# Fitting a minibinder to RimM

The binder covers a surface of beta strands and adjoining loops on ribosome maturation factor RimM from Eggerthellales, where nonpolar side chains lie among charged ones. The binder itself is a helical protein of 80 residues. All structures here are models, so read every effect on binding as a prediction rather than a measurement.

Target sequence: MSTWARVANLGKAKNLKGGLLAYPCEGLPFLLEEGMEVAFVPPMLRVPRTGRITHIQEQAGGAYLVSFDSILSIDQAEQLAGHSVLVRKADLPEGYDRSLLDLVGFEVLSRDQGHIGTIVSLEENPAHPLLVVESSTGSTIHIPLVEEFLVDLNEEERRIELDLPAGLVEL

Starting binder: GPVTPEELAEFKKFLKAALEFVEKRRKELKEKGEDPEEADYLSADMVFLRQVAGGTERQLKKAAQNVAMRKFAKEWLAAQ

Computed backbone of the complex, before any changes:
């Protein structure tokens, strides 16, 4: 598992000093904070690979205007439009299970019921994280992630197979 | 407007090719013990590429709708 988490996507360049609109990845709150070091992915040849967040200003429409110490011109910012922002998992707030952020976007399969849906977010609770799964019918299903349920985790195919107690998931 | 089927297919081709390239290069660097910092940042690239490539159709279309990202993908493919 990587030490990196993908937490935001960059929109358009916003100002002449290199500011960029940033949006949280689907299913996540906005996790960027001033002082965080980020990686820009995919990289661009003539733009720094990384930056440290120097300012964040909330905007309308779920966007945030973000400035980076390494991105100082609109020309640099324009080359990063559409790219993603990753942070070190260790730098995320304690409320998130850092090892599980990679699971957003995975397909969930039940041993007994087949395809359940796609993980769209994670919810914290005291005992274990909850997978928030969107089914093909649009329903939201909350599945506790406990070791006893795990049958298989396929990172390459982005699938997780679970052996769930009867009645936990109604399709 | 909306992404055409041809634009989406080209974007998916980019994601698959880029992921394969990054995986191979990261593996080569680790096996030779060369530049662990570059290998670490290539791991960040894999996180991005795997999540976008394995996302729902809606998530893929949303990523592909970004004109700058499609332009980047087209240029990257042409440079290979």
């Amino acid at each position: 598992m990587s030490t990196w988490a993908r937490v935001a996507n960059l929109g358009k360049a916003k100002n002449l000093k290199g500011g960029l609109l940033a949006y949280p990845c689907e299913g996540l709150p906005f996790l960027l904070e001033e002082g965080m070091e980020v990686a820009f992915v995919p990289p661009m040849l003539r733009v720094p690979r990384t930056g440290r967040i120097t300012h964040i200003q909330e905007q309308a429409g779920g966007a945030y205007l973000v400035s980076f110490d390494s991105i100082l011109s609109i020309d640099q910012a324009e080359q990063l439009a559409g790219h993603s922002v990753l942070v070190r998992k260790a730098d995320l707030p304690e409320g998130y299970d850092r090892s599980l952020l990679d699971l957003v976007g995975f397909e969930v399969l039940s041993r007994d019921q087949g395809h359940i849906g796609t993980i769209v977010s994670l919810e914290e609770n005291p005992a274990h994280p909850l997978l928030v799964v969107e089914s093909s019918t649009g329903s939201t299903i909350h599945i506790p992630l406990v070791e006893e349920f795990l049958v298989d985790l396929n990172e390459e195919e982005r699938r997780i197979e679970l052996d769930l107690p009867a009645g936990l998931v109604e399709l | 407007g909306p992404v055409t089927p041809e634009e989406l297919a080209e974007f998916k081709k980019f994601l698959k090719a880029a992921l394969e390239f990054v995986e191979k290069r990261r593996k080569e660097l680790k096996e030779k013990g060369e530049d662990p910092e570059e290998a670490d940042y290539l791991s960040a690239d894999m996180v991005f590429l795997r999540q976008v490539a394995g996302g729902t159709e809606r998530q893929l279309k949303k990523a592909a709708q970004n004109v700058a990202m499609r332009k980047f993908a087209k240029e990257w493919l042409a440079a290979q």

Each candidate makes one substitution in the parent, meaning the best binder so far.

## Helix 2 against the strands

The first candidate changes F to D at position 48, in binder helix 2, where the ring rests on target V41, P42 and S84. In your opinion, does this push predicted affinity up or down?

Result: Down, by a lot, and the binder can no longer be placed with confidence. A short, charged side chain is probably a poor cover for this largely nonpolar patch.

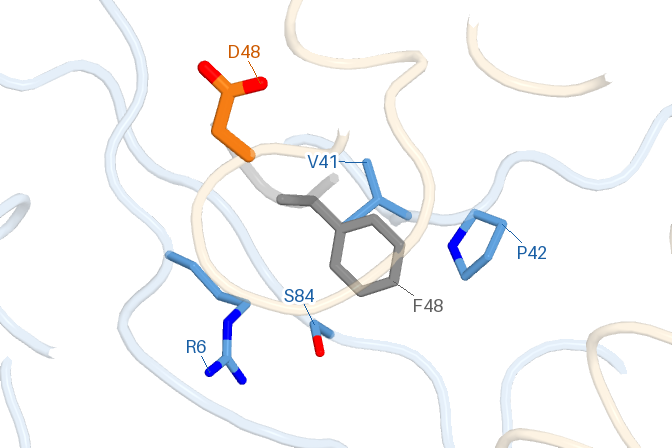
F to D at position 48, with the old side chain gray, the new one orange, and target R6, V41, P42 and S84 blue. In every panel, a dashed line is a polar contact in that particular model; a bond that most other predictions lack is treated as absent in the text.

One turn away, binder A44 sits against target W4. With A to M at position 44, is the binder predicted to hold more tightly than the parent?

Result: No, predicted binding is far weaker, with no reliable pose. There may be too little room here for methionine.

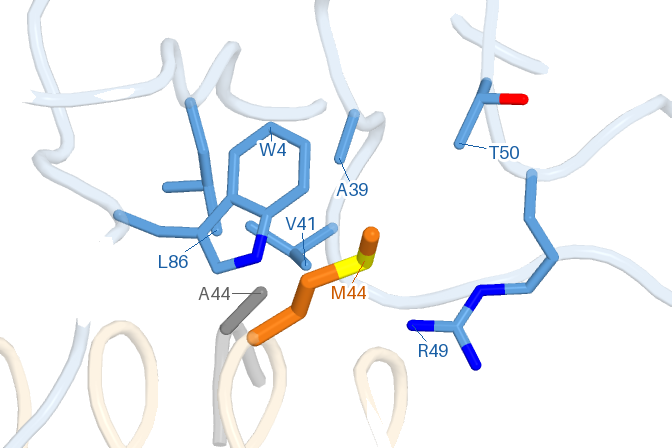
A to M at position 44, among target W4, V41, R49 and L86.

Binder G54, also in helix 2, only grazes target G105. Can you work out whether G to E at position 54 gives the target a stronger predicted partner?

Result: No, a much weaker one in the model, with no convincing placement. Glutamate may crowd a close approach that glycine allows.

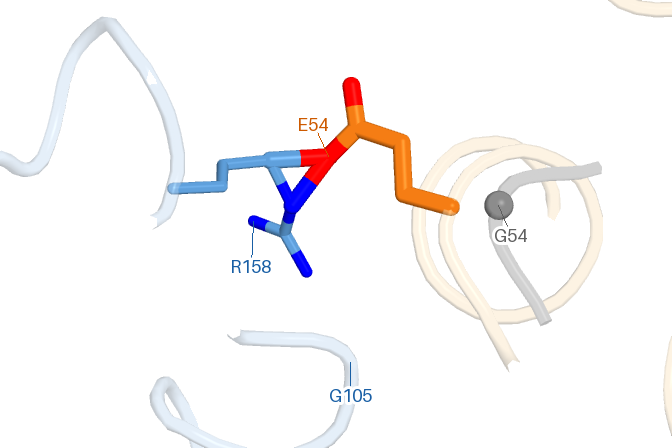
G to E at position 54, near target G105 and R158.

## Helix 2 near target R6 and R158

Binder V52 makes no lasting contact with the target. Would you expect V to E at position 52 to help the binder engage?

Result: Yes, it is predicted to help greatly, and this candidate becomes the parent. Binder E52 lies against target R6 and forms a salt bridge with it, while binder Q51 loses its hydrogen bond to that arginine. The new charge pair likely outweighs the loss.

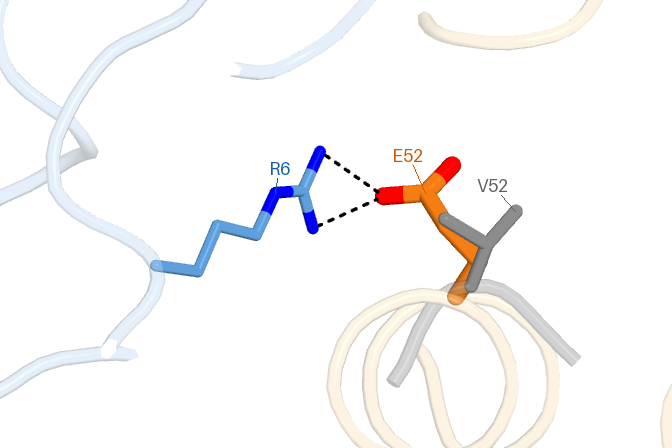
V to E at position 52, beside target R6.

In this parent, binder Q51 leans on target R6 and V104. Does Q to S at position 51 strengthen modelled binding?

Result: No, modelled binding gets weaker. Serine hydrogen-bonds to target R6 but gives up the packing on both residues, perhaps because it is too short. Contacts also change elsewhere, notably around binder D40, so the cause is uncertain.

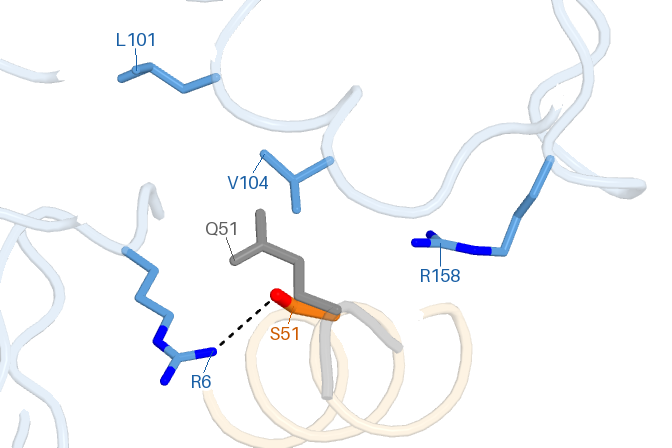
Q to S at position 51, with target R6, L101, V104 and R158.

Binder E52 holds the salt bridge to target R6. Does E to P at position 52 reduce predicted binding?

Result: Yes, the prediction drops sharply, and no dependable pose emerges. Proline removes the charge and lacks the backbone NH that a helix uses for hydrogen bonding, so both effects may contribute.

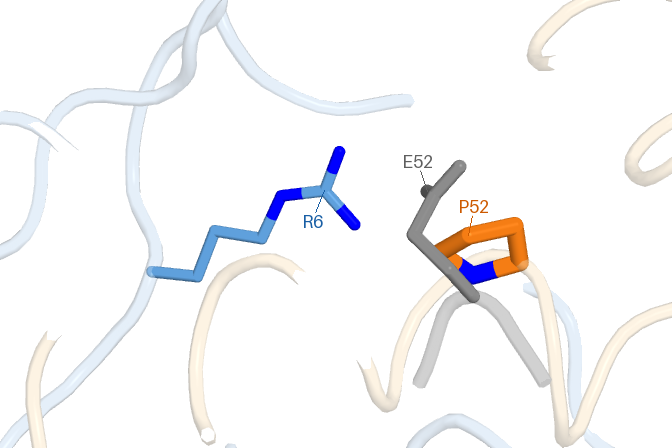
E to P at position 52, laid onto the parent's pose beside target R6.

Return to binder Q51 and its packing against target R6 and V104. Which way do you think Q to W at position 51 moves computed affinity?

Result: Far down. Tryptophan still touches target R6 but not V104, and other contacts rearrange much as they do with serine. Since both a smaller and a larger residue lose that contact, glutamine's reach and flexibility may suit the site.

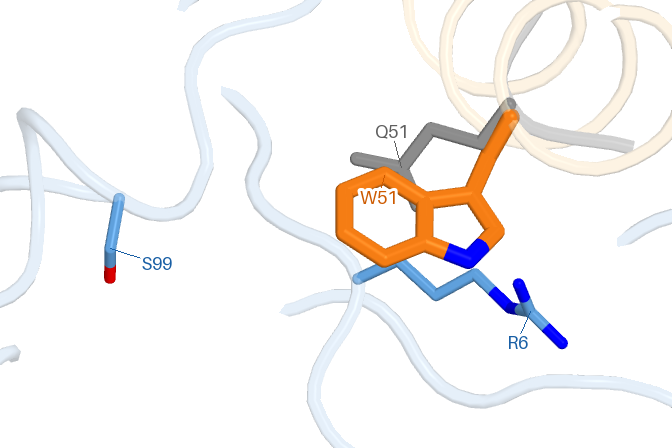
Q to W at position 51, with the parent laid onto the candidate's pose near target R6 and S99.

Binder F48 now touches target R6 as well as V41, P42 and S84. Does F to H at position 48 give tighter predicted binding than the parent?

Result: No, binding is predicted to be much weaker, and the placement becomes uncertain. Histidine keeps a ring but is smaller and more polar. Together with the aspartate result, this suggests a need for nonpolar bulk.

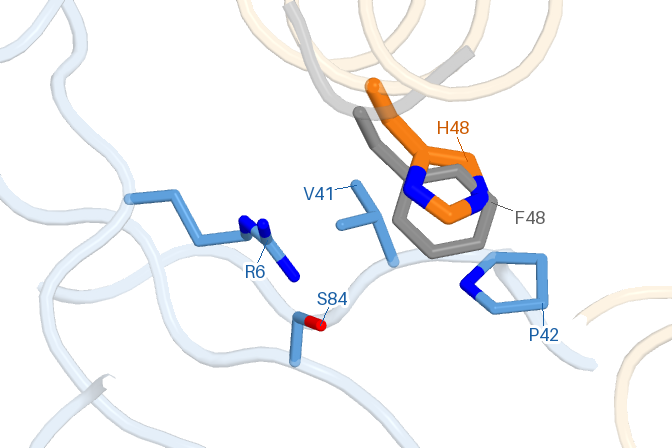
F to H at position 48, with target R6, V41, P42 and S84.

Binder R50 lies against target R158, bringing two positive charges close. Could you judge whether R to P at position 50 makes a stronger partner in the model?

Result: No, a far weaker predicted partner, without a trustworthy pose. Any relief from repulsion is probably outweighed by proline disturbing helix 2.

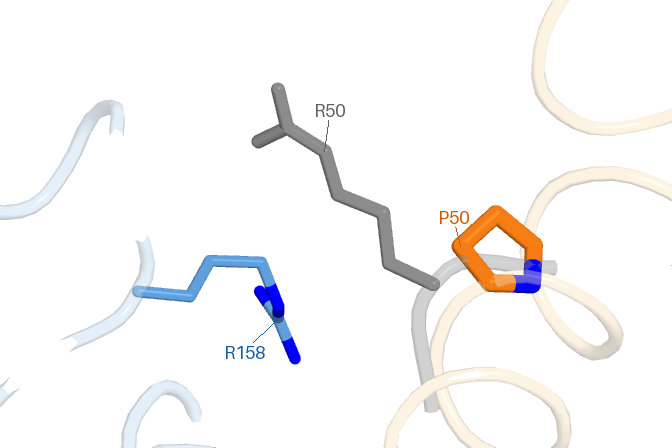
R to P at position 50, laid onto the parent's pose beside target R158.

## Around target R49, G82 and W4

Binder D45, in helix 2, forms a salt bridge with target R49. Would you expect D to A at position 45 to help engagement?

Result: Yes, it is expected to help, and the substitution joins E52 in the parent. Alanine nestles against target P43, binder E38 takes over the bridge to target R49, and binder D40 gains hydrogen bonds to target W4, though a few other contacts go. A salt bridge may be dispensable when another residue can supply it.

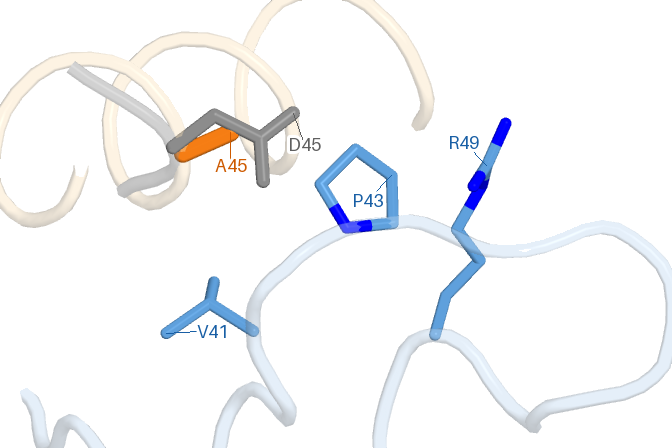
D to A at position 45, with target V41, P43 and R49.

Binder N66, in a loop, touches target G82 and hydrogen-bonds to its backbone. Does N to Y at position 66 strengthen computed binding?

Result: No, computed binding gets much weaker. The binder shifts, tyrosine finds no stable contact, and distant interactions vanish, including the bridge from binder R58 to target E26. Asparagine's compact amide probably helps anchor the pose.

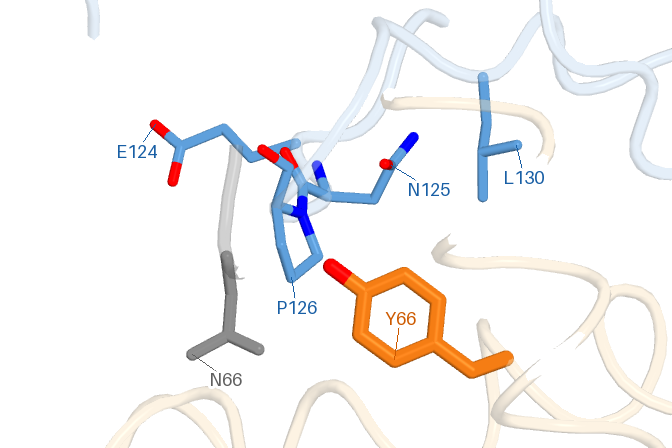
N to Y at position 66, with the parent laid onto the candidate's pose near target E124, N125, P126 and L130.

Binder A44 still rests on target W4. Does A to L at position 44 reduce modelled binding?

Result: Yes, modelled binding falls steeply. The binder moves, leucine has no consistent partner, and the hydrogen bonds from binder D40 to target W4 disappear. As with methionine, excess size is the likely problem.

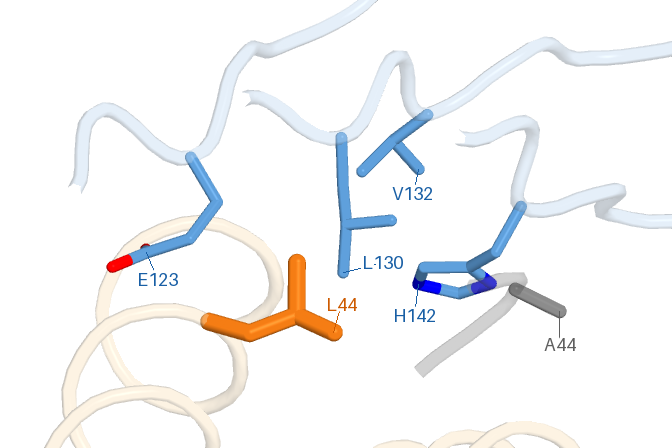
A to L at position 44, with the parent laid onto the candidate's pose near target E123, L130, V132 and H142.

## Helix 4 over the target's loops

Binder F72 covers target P42, P43 and M44. What is your view: does F to L at position 72 raise or lower predicted affinity?

Result: Neither, it seems, so the parent keeps F72. Leucine retains target P42 and M44, while packing on target P43 and the contacts of binder E75 with target L45 are lost. A smaller nonpolar group apparently covers enough of this loop.

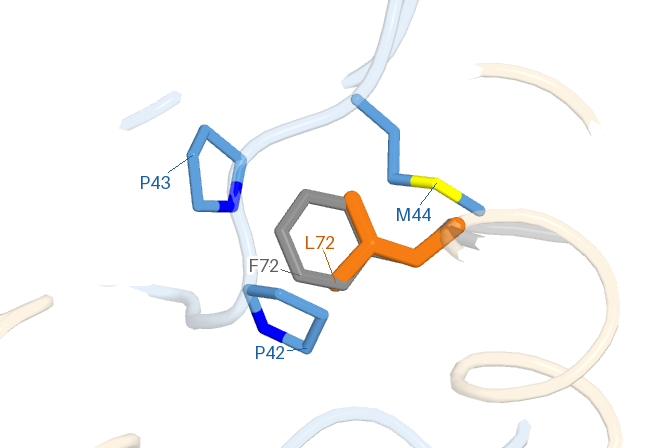
F to L at position 72, with target P42, P43 and M44.

Binder V67 just brushes target A81 and G82. With V to T at position 67, is the binder expected to bind more tightly?

Result: No, predicted binding is essentially unchanged, and valine stays. Threonine makes no persistent contact, but there is probably little to lose here.

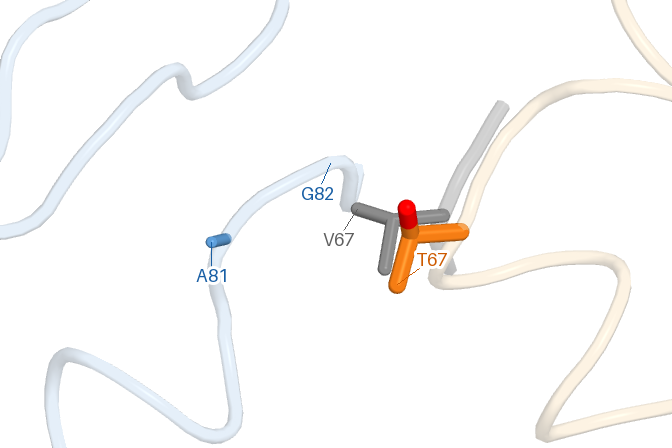
V to T at position 67, beside target A81 and G82.

## Helix 2 beside target W4 and R88

Binder D40 presses against target W4, hydrogen-bonds to it, including through the backbone, and forms a salt bridge with target R88. Does D to M at position 40 give the target a stronger predicted partner?

Result: Yes, a stronger one in the model, and the substitution is kept. Methionine gives up the salt bridge but retains the backbone hydrogen bond and lies against both target residues. Elsewhere, binder R58 and V67 gain packing on target E134 and A81, respectively. The flexible nonpolar chain plausibly suits the tryptophan ring and the arginine's hydrocarbon stem.

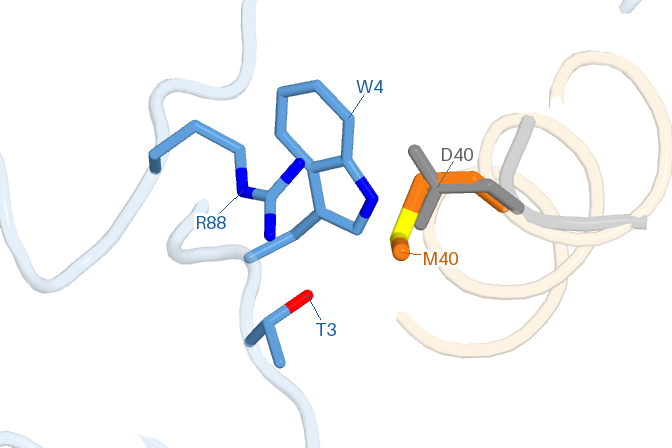
D to M at position 40, with target T3, W4 and R88.

## The whole interface

The best design combines V to E at position 52, D to A at position 45 and D to M at position 40. It is predicted to bind far better than the starting binder, with a confidently modelled interface.

Final binder: GPVTPEELAEFKKFLKAALEFVEKRRKELKEKGEDPEEAMYLSAAMVFLRQEAGGTERQLKKAAQNVAMRKFAKEWLAAQ

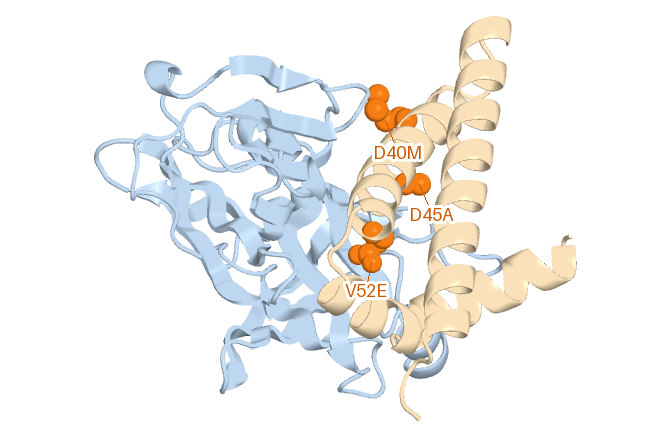
The final complex, with the target pale blue, the binder pale orange, and side chains that differ from the start as orange spheres.

The predictions favor a binder whose helix 2 carries the core of the interface. On that helix they favor phenylalanine at 48 over target V41 and P42, a small alanine at 44 against target W4, and an acid at 52 facing target R6. They also prefer methionine at 40, glutamine at 51, and alanine at 45, with binder E38 pairing with target R49. Beyond the helix, they favor asparagine at 66 to reach the backbone of target G82, and accept either phenylalanine or leucine at 72 and either valine or threonine at 67.

They argue against polar replacements at binder position 48, bulk at 44 or 66, serine or tryptophan at 51, glutamate at 54, and proline within helix 2.